# Side-chain changes in a nanobody designed against a Sphingobium peroxiredoxin

The target was a thioredoxin-dependent peroxiredoxin from Sphingobium, a member of an enzyme family that reduces peroxides. The sequence used may represent one domain of the protein.

Target sequence: MAESLRGLLGELHEERLRTWPPEDLELNIRQRRELVEAFDPSKIKSVGEQLDNFEFVDVKGGRFTLDDVAKGGAAVLIVFRWATCPSCNVALPYYQRNLWPQLREMGVPLVAISQQVPEKLIEIQTSHGLEFTVASDPGNRFSNDLGITFSSNKDVHTWLAVKEFDLPGILGSNSTDLPQTTALVIDQARTIRFIDVQPDWLIRTEAEPIVDSVKALIAGVLA

The site combined strands, helices and loops, and presented both charged and nonpolar side chains. The binder was a 124-residue nanobody (VHH). Both chains are numbered sequentially, without an antibody numbering scheme.

Starting binder: QVKLEESGGGLVQAGGSLRLSCAASERALRLASTAWFRQAPGAEREFVAVIRGIGGDIYYADSVKGRFTISRDNAKVTVYLQMNNLKREDTAVYFCAVTYGLGTGVEEDAFDYWGQGTQVTVSS

In silico complex, binder last:
Amino acid sequence: MAESLRGLLGELHEERLRTWPPEDLELNIRQRRELVEAFDPSKIKSVGEQLDNFEFVDVKGGRFTLDDVAKGGAAVLIVFRWATCPSCNVALPYYQRNLWPQLREMGVPLVAISQQVPEKLIEIQTSHGLEFTVASDPGNRFSNDLGITFSSNKDVHTWLAVKEFDLPGILGSNSTDLPQTTALVIDQARTIRFIDVQPDWLIRTEAEPIVDSVKALIAGVLA
Amino acid sequence: QVKLEESGGGLVQAGGSLRLSCAASERALRLASTAWFRQAPGAEREFVAVIRGIGGDIYYADSVKGRFTISRDNAKVTVYLQMNNLKREDTAVYFCAVTYGLGTGVEEDAFDYWGQGTQVTVSS
């Protein structure tokens, strides 16, 4: 039976229904609902738009640009939150199992991107043995340009402080902007060919639509 | 899981040539940066050459530049190191290493998969 990311994240939520204090659970549900309600697709860059040549920091060292990633014809970008985020620790291993092998076979790079500083961000790669690139988006420059950030408010920071999380310390930044989780496919010209932004961080893009988009892009190039 | 096997090592006279091969158990070298490292007895492992997975950019250590050439076959399953004008200082175990990382670093810890190594011995 093929696994789904919605199913895996649903199990995480079900566990929280059973184990979390009601106040923490209510805050989590409210924050996710408020982000969905506030989501404005008109702020998001669209299919057909060209991205600037943003630079990223590989958590294993060194820098690269979108041109470096896409020069083989296509690239897949996954924007996620941070290394200790529970839903990210479900999603990235899911992509390692269900997305990466197909992309590797097709010769298409996969890059997981977070605003977190590289020295902290590397932990999600090493803990799960992720083969694909994990990289830092310094200052959220890429995510802000995509239009996928929201300004964290007191409720988000207060919730994490109640959970004994220090979000600025976790990220290595005092930024108040956080990215919404996003799957993106670009071509060699950095033109967006697929974008799926999920304002609820417990809902993320399944592997199949991403693979289908890549296949369609590759077929069009060859045709 | 990438598995790497080096071949082509052996004994050669100074001034001679050898060609090393690094074969992957899968066609995963398409996106992989593949590097050669070497380790002489009692020394730390050092970088020799790399060919980047995307774009195919090539970098060499200064000590081998102009004498060694790294290349990759069209099917992206084998990477070669052509070693010309060999010197006694080139005597070492040569290791193939692979990463899917996109950074420009050439440090050992940037590479995830390693071969067993092949001995190159340059005699006077």

All structures and effects of sequence changes described here were computed, not measured.

In the starting model, the binder's CDR1 placed Leu31 against target Trp100, Gly107, Val108 and Pro109, with Glu26 and Arg30 reaching target Arg104 and Glu105, respectively. Ile54 of CDR2 rested on target Lys71 and Pro109. CDR3 extended across the site, from target Asp58 and Lys60 to Glu131 and Thr133. Each trial altered the best design so far, the current lead, and was compared with it.

## Leu102→Arg

Predicted affinity for the Leu102→Arg variant fell sharply. In CDR3 of the binder, Leu102 had nestled against target Phe64, Val69 and Thr133 while its backbone hydrogen-bonded to Asp58. With arginine, the complex could not be modelled reliably. A long, charged side chain was probably ill suited to this largely nonpolar patch.

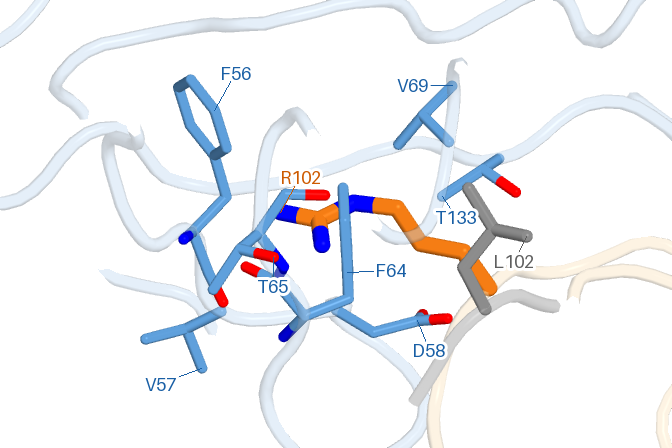
Leu102→Arg laid onto the earlier design's pose near target Asp58, Phe64, Val69 and Thr133, with the old side chain gray, the new one orange and target residues blue. Throughout, dashed lines are the polar contacts of just the one model drawn; the text follows the consensus of the predictions, so the two can differ.

## Gly101→Ser

The Gly101→Ser variant was predicted to bind more avidly than the current lead. The CDR3 glycine had only grazed target Asp58 and Thr133, and serine added equally light contact with Lys60 and Gln125. Next door, binder Leu102 gained a backbone hydrogen bond to target Thr133. Serine, being less flexible than glycine, may have steadied the loop in a shape that allowed this bond. The change was carried forward.

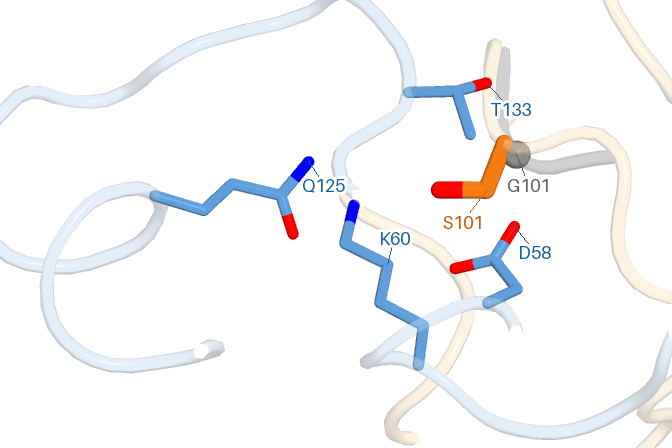
Gly101→Ser beside target Asp58, Lys60, Gln125 and Thr133.

## Gly103→Lys

The affinity of the Gly103→Lys variant was estimated to be far below that of the current lead. Gly103, in CDR3, had formed a backbone hydrogen bond to target Asp58. Although lysine might in principle pair with that aspartate, no dependable binding mode emerged. The loop may have passed too close to the target here to accommodate a side chain.

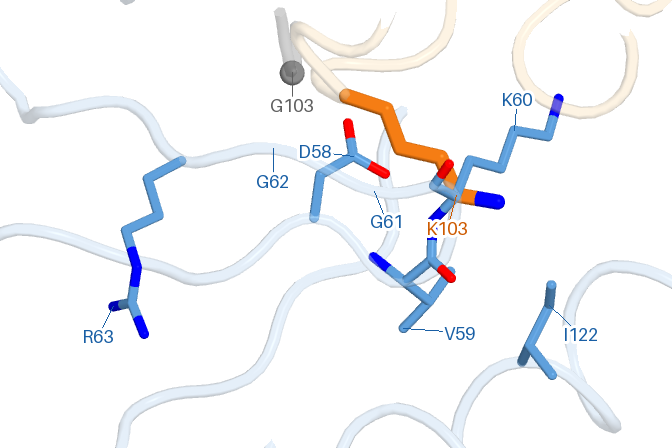
Gly103→Lys laid onto the earlier design's pose near target Asp58, Gly61, Gly62 and Arg63.

## Asp57→Arg

Asp57→Arg was predicted to make the nanobody a poorer binder. The CDR2 aspartate had brushed target Lys71, whereas arginine formed a salt bridge with target Asp68. Placing a positive charge near Lys71 may have cost more than this new pairing returned.

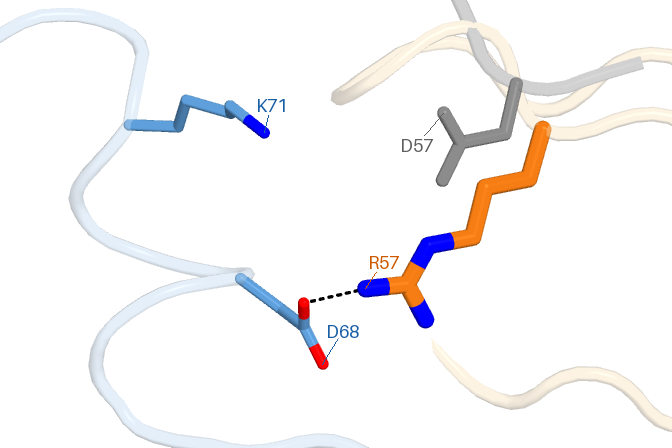
Asp57→Arg with target Asp68 and Lys71.

## Asp112→Glu

Our calculations indicated that Asp112→Glu disfavored complex formation. Both acids formed a salt bridge from CDR3 to target Lys60, so the contacts did not explain the difference. The shorter aspartate may have held that pairing with less loss of side-chain freedom.

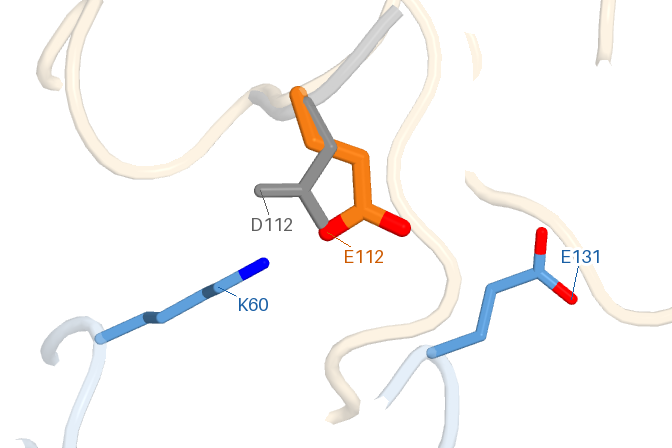
Asp112→Glu near target Lys60 and Glu131.

## Thr99→Gln

Thr99→Gln was expected to render the binder much less potent than the current lead. Thr99 had made only marginal contact with target Lys60, yet glutamine left no credible model of the complex. Such a light contact could hardly account for the loss, and the compact, β-branched threonine may instead have supported the shape of CDR3.

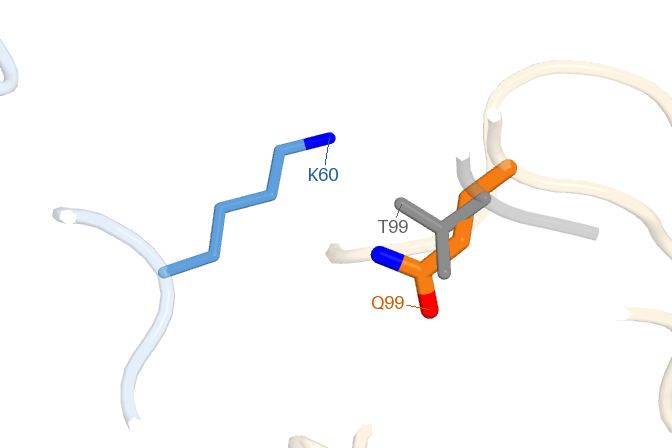
Thr99→Gln near target Lys60.

## Ile54→Leu

Predicted affinity for the Ile54→Leu variant stayed about the same. Leucine preserved the CDR2 contacts with target Lys71 and Pro109 and also reached Val69. This surface apparently accepted either aliphatic isomer, and the added contact brought no clear benefit. The current lead kept isoleucine.

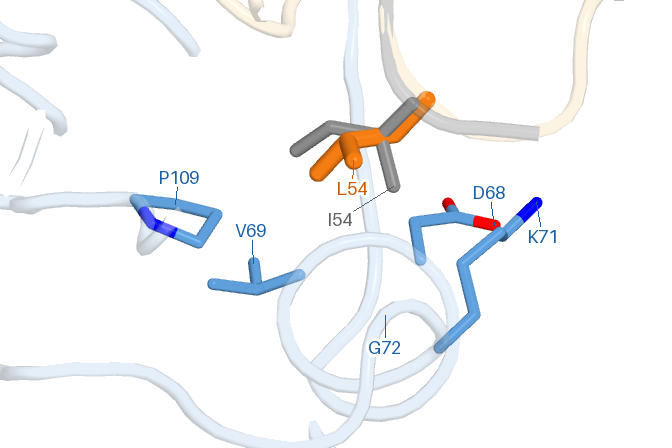
Ile54→Leu with target Val69, Lys71 and Pro109.

## Leu31→Val/Leu102→Phe

The Leu31→Val/Leu102→Phe variant was predicted to bind less avidly than the current lead. In CDR1, the shorter valine retained contact with target Gly107 but lost Trp100, Val108 and Pro109. In CDR3, phenylalanine kept the backbone hydrogen bonds and the contacts with target Phe64 and Val69, but its side chain lay against Asp68 instead of Thr133. Binder Ala28 gained contact with target Arg104. Either the reduced nonpolar coverage or the bulkier ring could have been responsible, since neither change was tried alone.

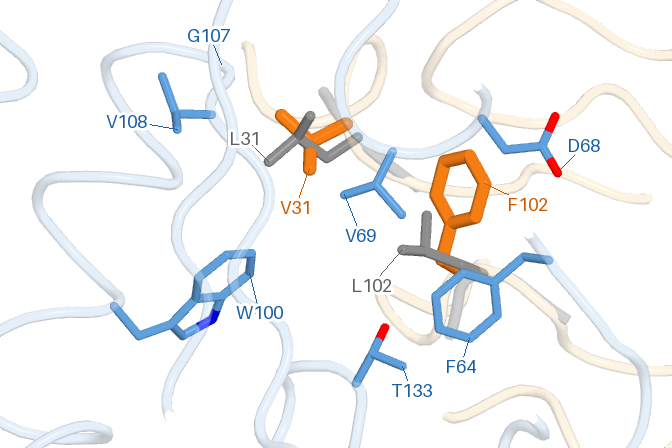
Leu31→Val/Leu102→Phe with target Phe64, Asp68, Val69, Trp100, Gly107, Val108 and Thr133.

## Leu102→Ile

The affinity of the Leu102→Ile variant was estimated to exceed that of the current lead. Like leucine, isoleucine lay against target Phe64, Val69 and Thr133 and made backbone hydrogen bonds to Asp58 and Thr133. With the partners unchanged, the reason was uncertain, although β-branching may have fitted the patch more closely or favored an extended backbone. This variant became the current lead.

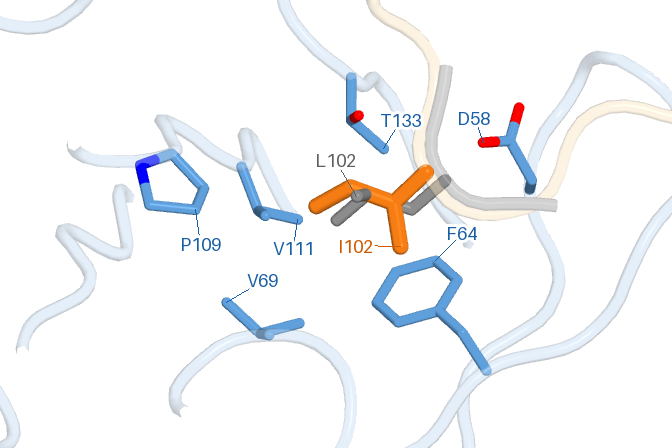
Leu102→Ile among target Asp58, Phe64, Val69 and Thr133.

## Ile58→Thr/Thr104→Asp

Ile58→Thr/Thr104→Asp made the nanobody a better binder in the prediction. Binder position 58, in CDR2, had no persistent target contact with either residue. In CDR3, Thr104 had only skimmed target Asp58, Lys60 and Gly62, whereas Asp104 hydrogen-bonded to the backbone of target Arg63 through both its main chain and its side chain. This pairing offered a plausible explanation, but an indirect contribution from Thr58 could not be excluded. Both changes were retained.

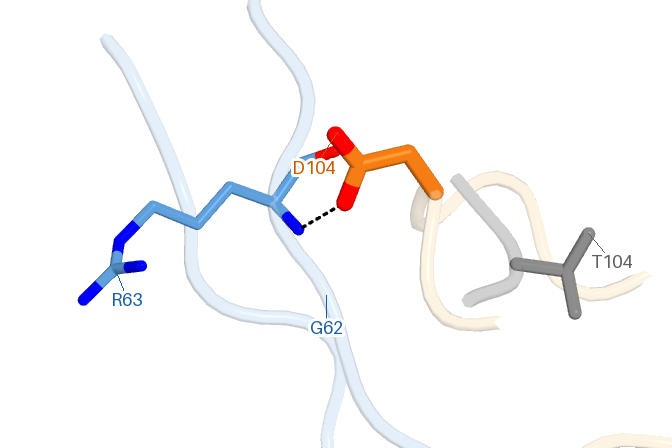
Thr104→Asp beside target Gly62 and Arg63, with the old binder laid onto the new pose.

## Ala110→Tyr

The calculations suggested that Ala110→Tyr hindered complex formation. The CDR3 alanine had rested against target Lys60. Tyrosine kept that contact and added hydrogen bonds to target Asp58 and, through its backbone, to Lys60. Binder Thr99 and Ser101 also bonded to Lys60, but Ile102 lost its backbone hydrogen bond to Asp58. The larger residue may have rearranged the loop at a cost that the new bonds did not repay.

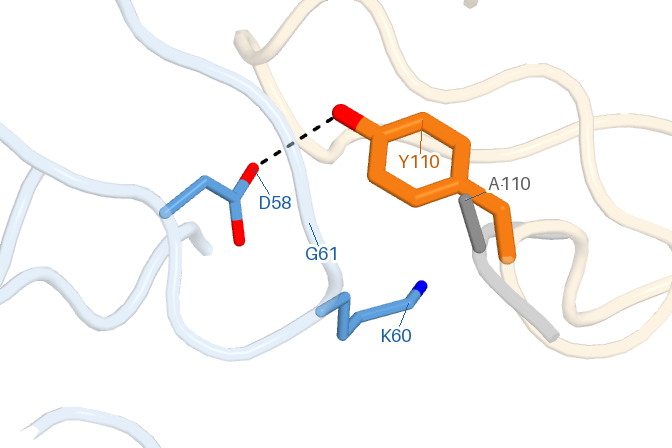
Ala110→Tyr with target Asp58, Lys60 and Gly61.

## Asp109→Glu

Asp109→Glu was expected to leave the binder about as potent as the current lead. Either acid at this CDR3 position lay at the fringe of the interface, scarcely reaching target Lys60, so side-chain length probably mattered little. Aspartate stayed in place.

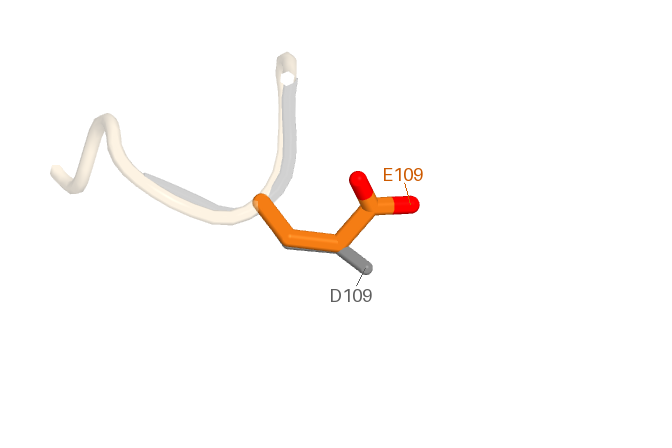
Asp109→Glu, with no target residue close enough to be drawn.

## Arg30→Asp/Ser101→Asp

Predicted affinity for the Arg30→Asp/Ser101→Asp variant went down. In CDR1, Arg30 had engaged target Glu105 through a salt bridge, side-chain contact and a hydrogen bond to its backbone; aspartate made no lasting contact. Ser101 had lain against target Lys60. Its replacement formed a salt bridge there and a hydrogen bond to Gln125, but also pressed against the like-charged Asp58.

Binder Arg27 lost its salt bridge to target Glu131 and its like-charge contact with Arg104. Meanwhile, binder Ala28 and Leu31 gained contact with Arg104, and Ile54 made a backbone hydrogen bond to target Lys71. Lost attraction at Glu105 and repulsion at Asp58 were both plausible causes and could not be separated.

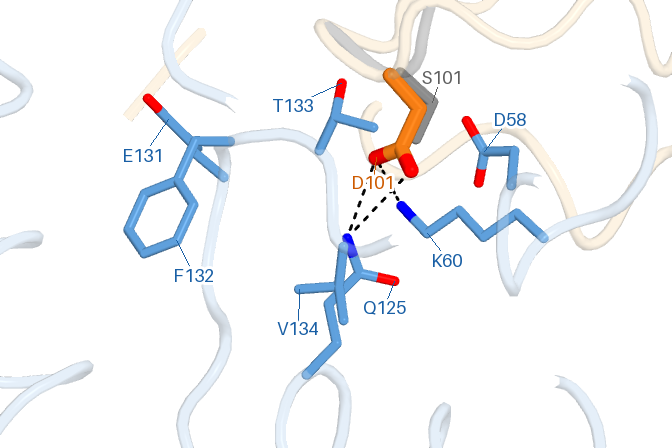
Ser101→Asp near target Asp58, Lys60, Gln125 and Thr133.

## Ile54→Phe/Ala110→Val

The Ile54→Phe/Ala110→Val variant was modelled as binding less avidly than the current lead. In CDR2, phenylalanine kept contact with target Pro109 but lost Lys71. In CDR3, valine still lay against target Lys60 and added a backbone hydrogen bond to it. Binder Leu31 reached target Arg104, while Arg27 again left Arg104 and Glu131. The ring may have fitted less well than an aliphatic chain, or position 110 may have resisted added bulk, as the tyrosine trial suggested.

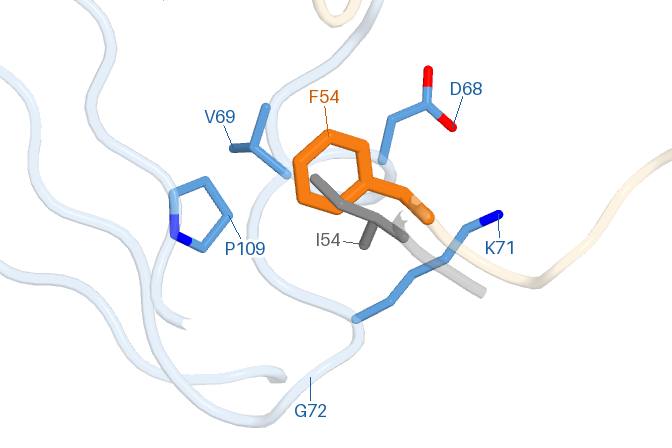
Ile54→Phe near target Val69, Lys71 and Pro109.

## Gly103→Ala

The affinity of the Gly103→Ala variant was estimated to be much lower than that of the current lead. Alanine touched target Asp58 and Gly62 but lost the backbone hydrogen bond that glycine had made to Asp58. Binder Ser101 bonded to Asp58 instead, and Arg27 lost its contacts with target Arg104 and Glu131. Since a methyl group and a lysine side chain both incurred large penalties, this position probably required the small size or backbone freedom of glycine.

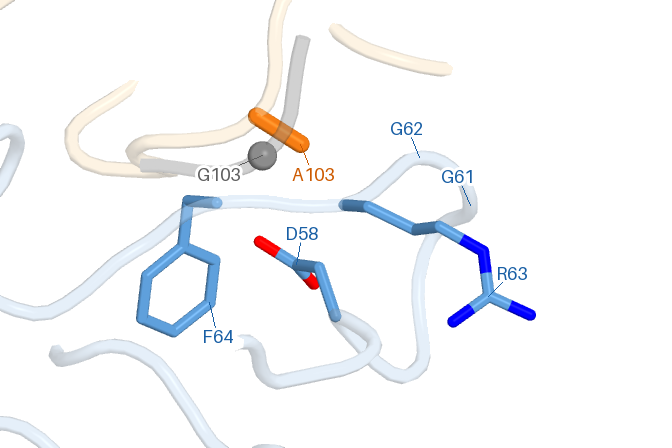
Gly103→Ala beside target Asp58, Gly62 and Arg63.

## The resulting design and the preferences of the site

The best design overall carried Ile58→Thr/Gly101→Ser/Leu102→Ile/Thr104→Asp. Its interface was modelled with confidence, and its predicted binding was far better than that of the starting nanobody.

Final binder: QVKLEESGGGLVQAGGSLRLSCAASERALRLASTAWFRQAPGAEREFVAVIRGIGGDTYYADSVKGRFTISRDNAKVTVYLQMNNLKREDTAVYFCAVTYSIGDGVEEDAFDYWGQGTQVTVSS

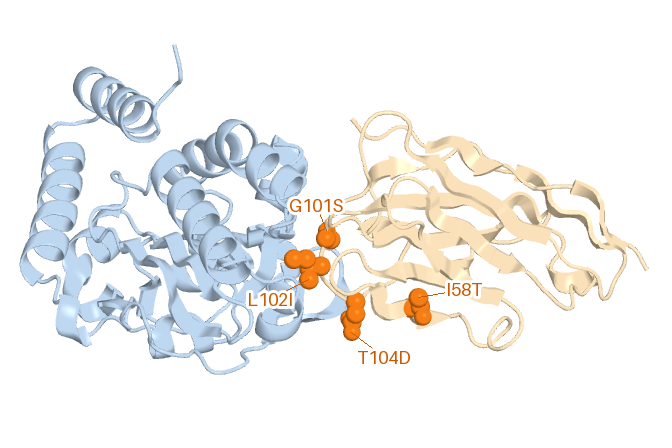
The whole final complex, with the target pale blue, the binder pale orange and the side chains that differ from the start shown as orange spheres.

The predictions favored a CDR3 whose backbone, at binder positions 102 to 104, hydrogen-bonded to target Asp58, Thr133 and Arg63. They preferred threonine at 99, serine at 101, glycine at 103 and an aliphatic residue at 102, with isoleucine the best of those tried against target Phe64 and Val69. Asp104 was favored in combination with Thr58.

Around this core, the favored binder placed Leu31 and Tyr100 against target Trp100, Tyr113 against Glu131, and an aliphatic residue at 54 against Lys71 and Pro109, although the tyrosines were never varied. Complementary charges lined the site: binder Arg27, Arg30, Asp57 and Asp112 paired with target Glu131, Glu105, Lys71 and Lys60, respectively.

Above all, the predictions argued against a side chain at binder position 103, arginine at 102 and glutamine at 99. They also disfavored arginine at 57, glutamate at 112 and added bulk at 110, even where the new residue formed a salt bridge or hydrogen bond.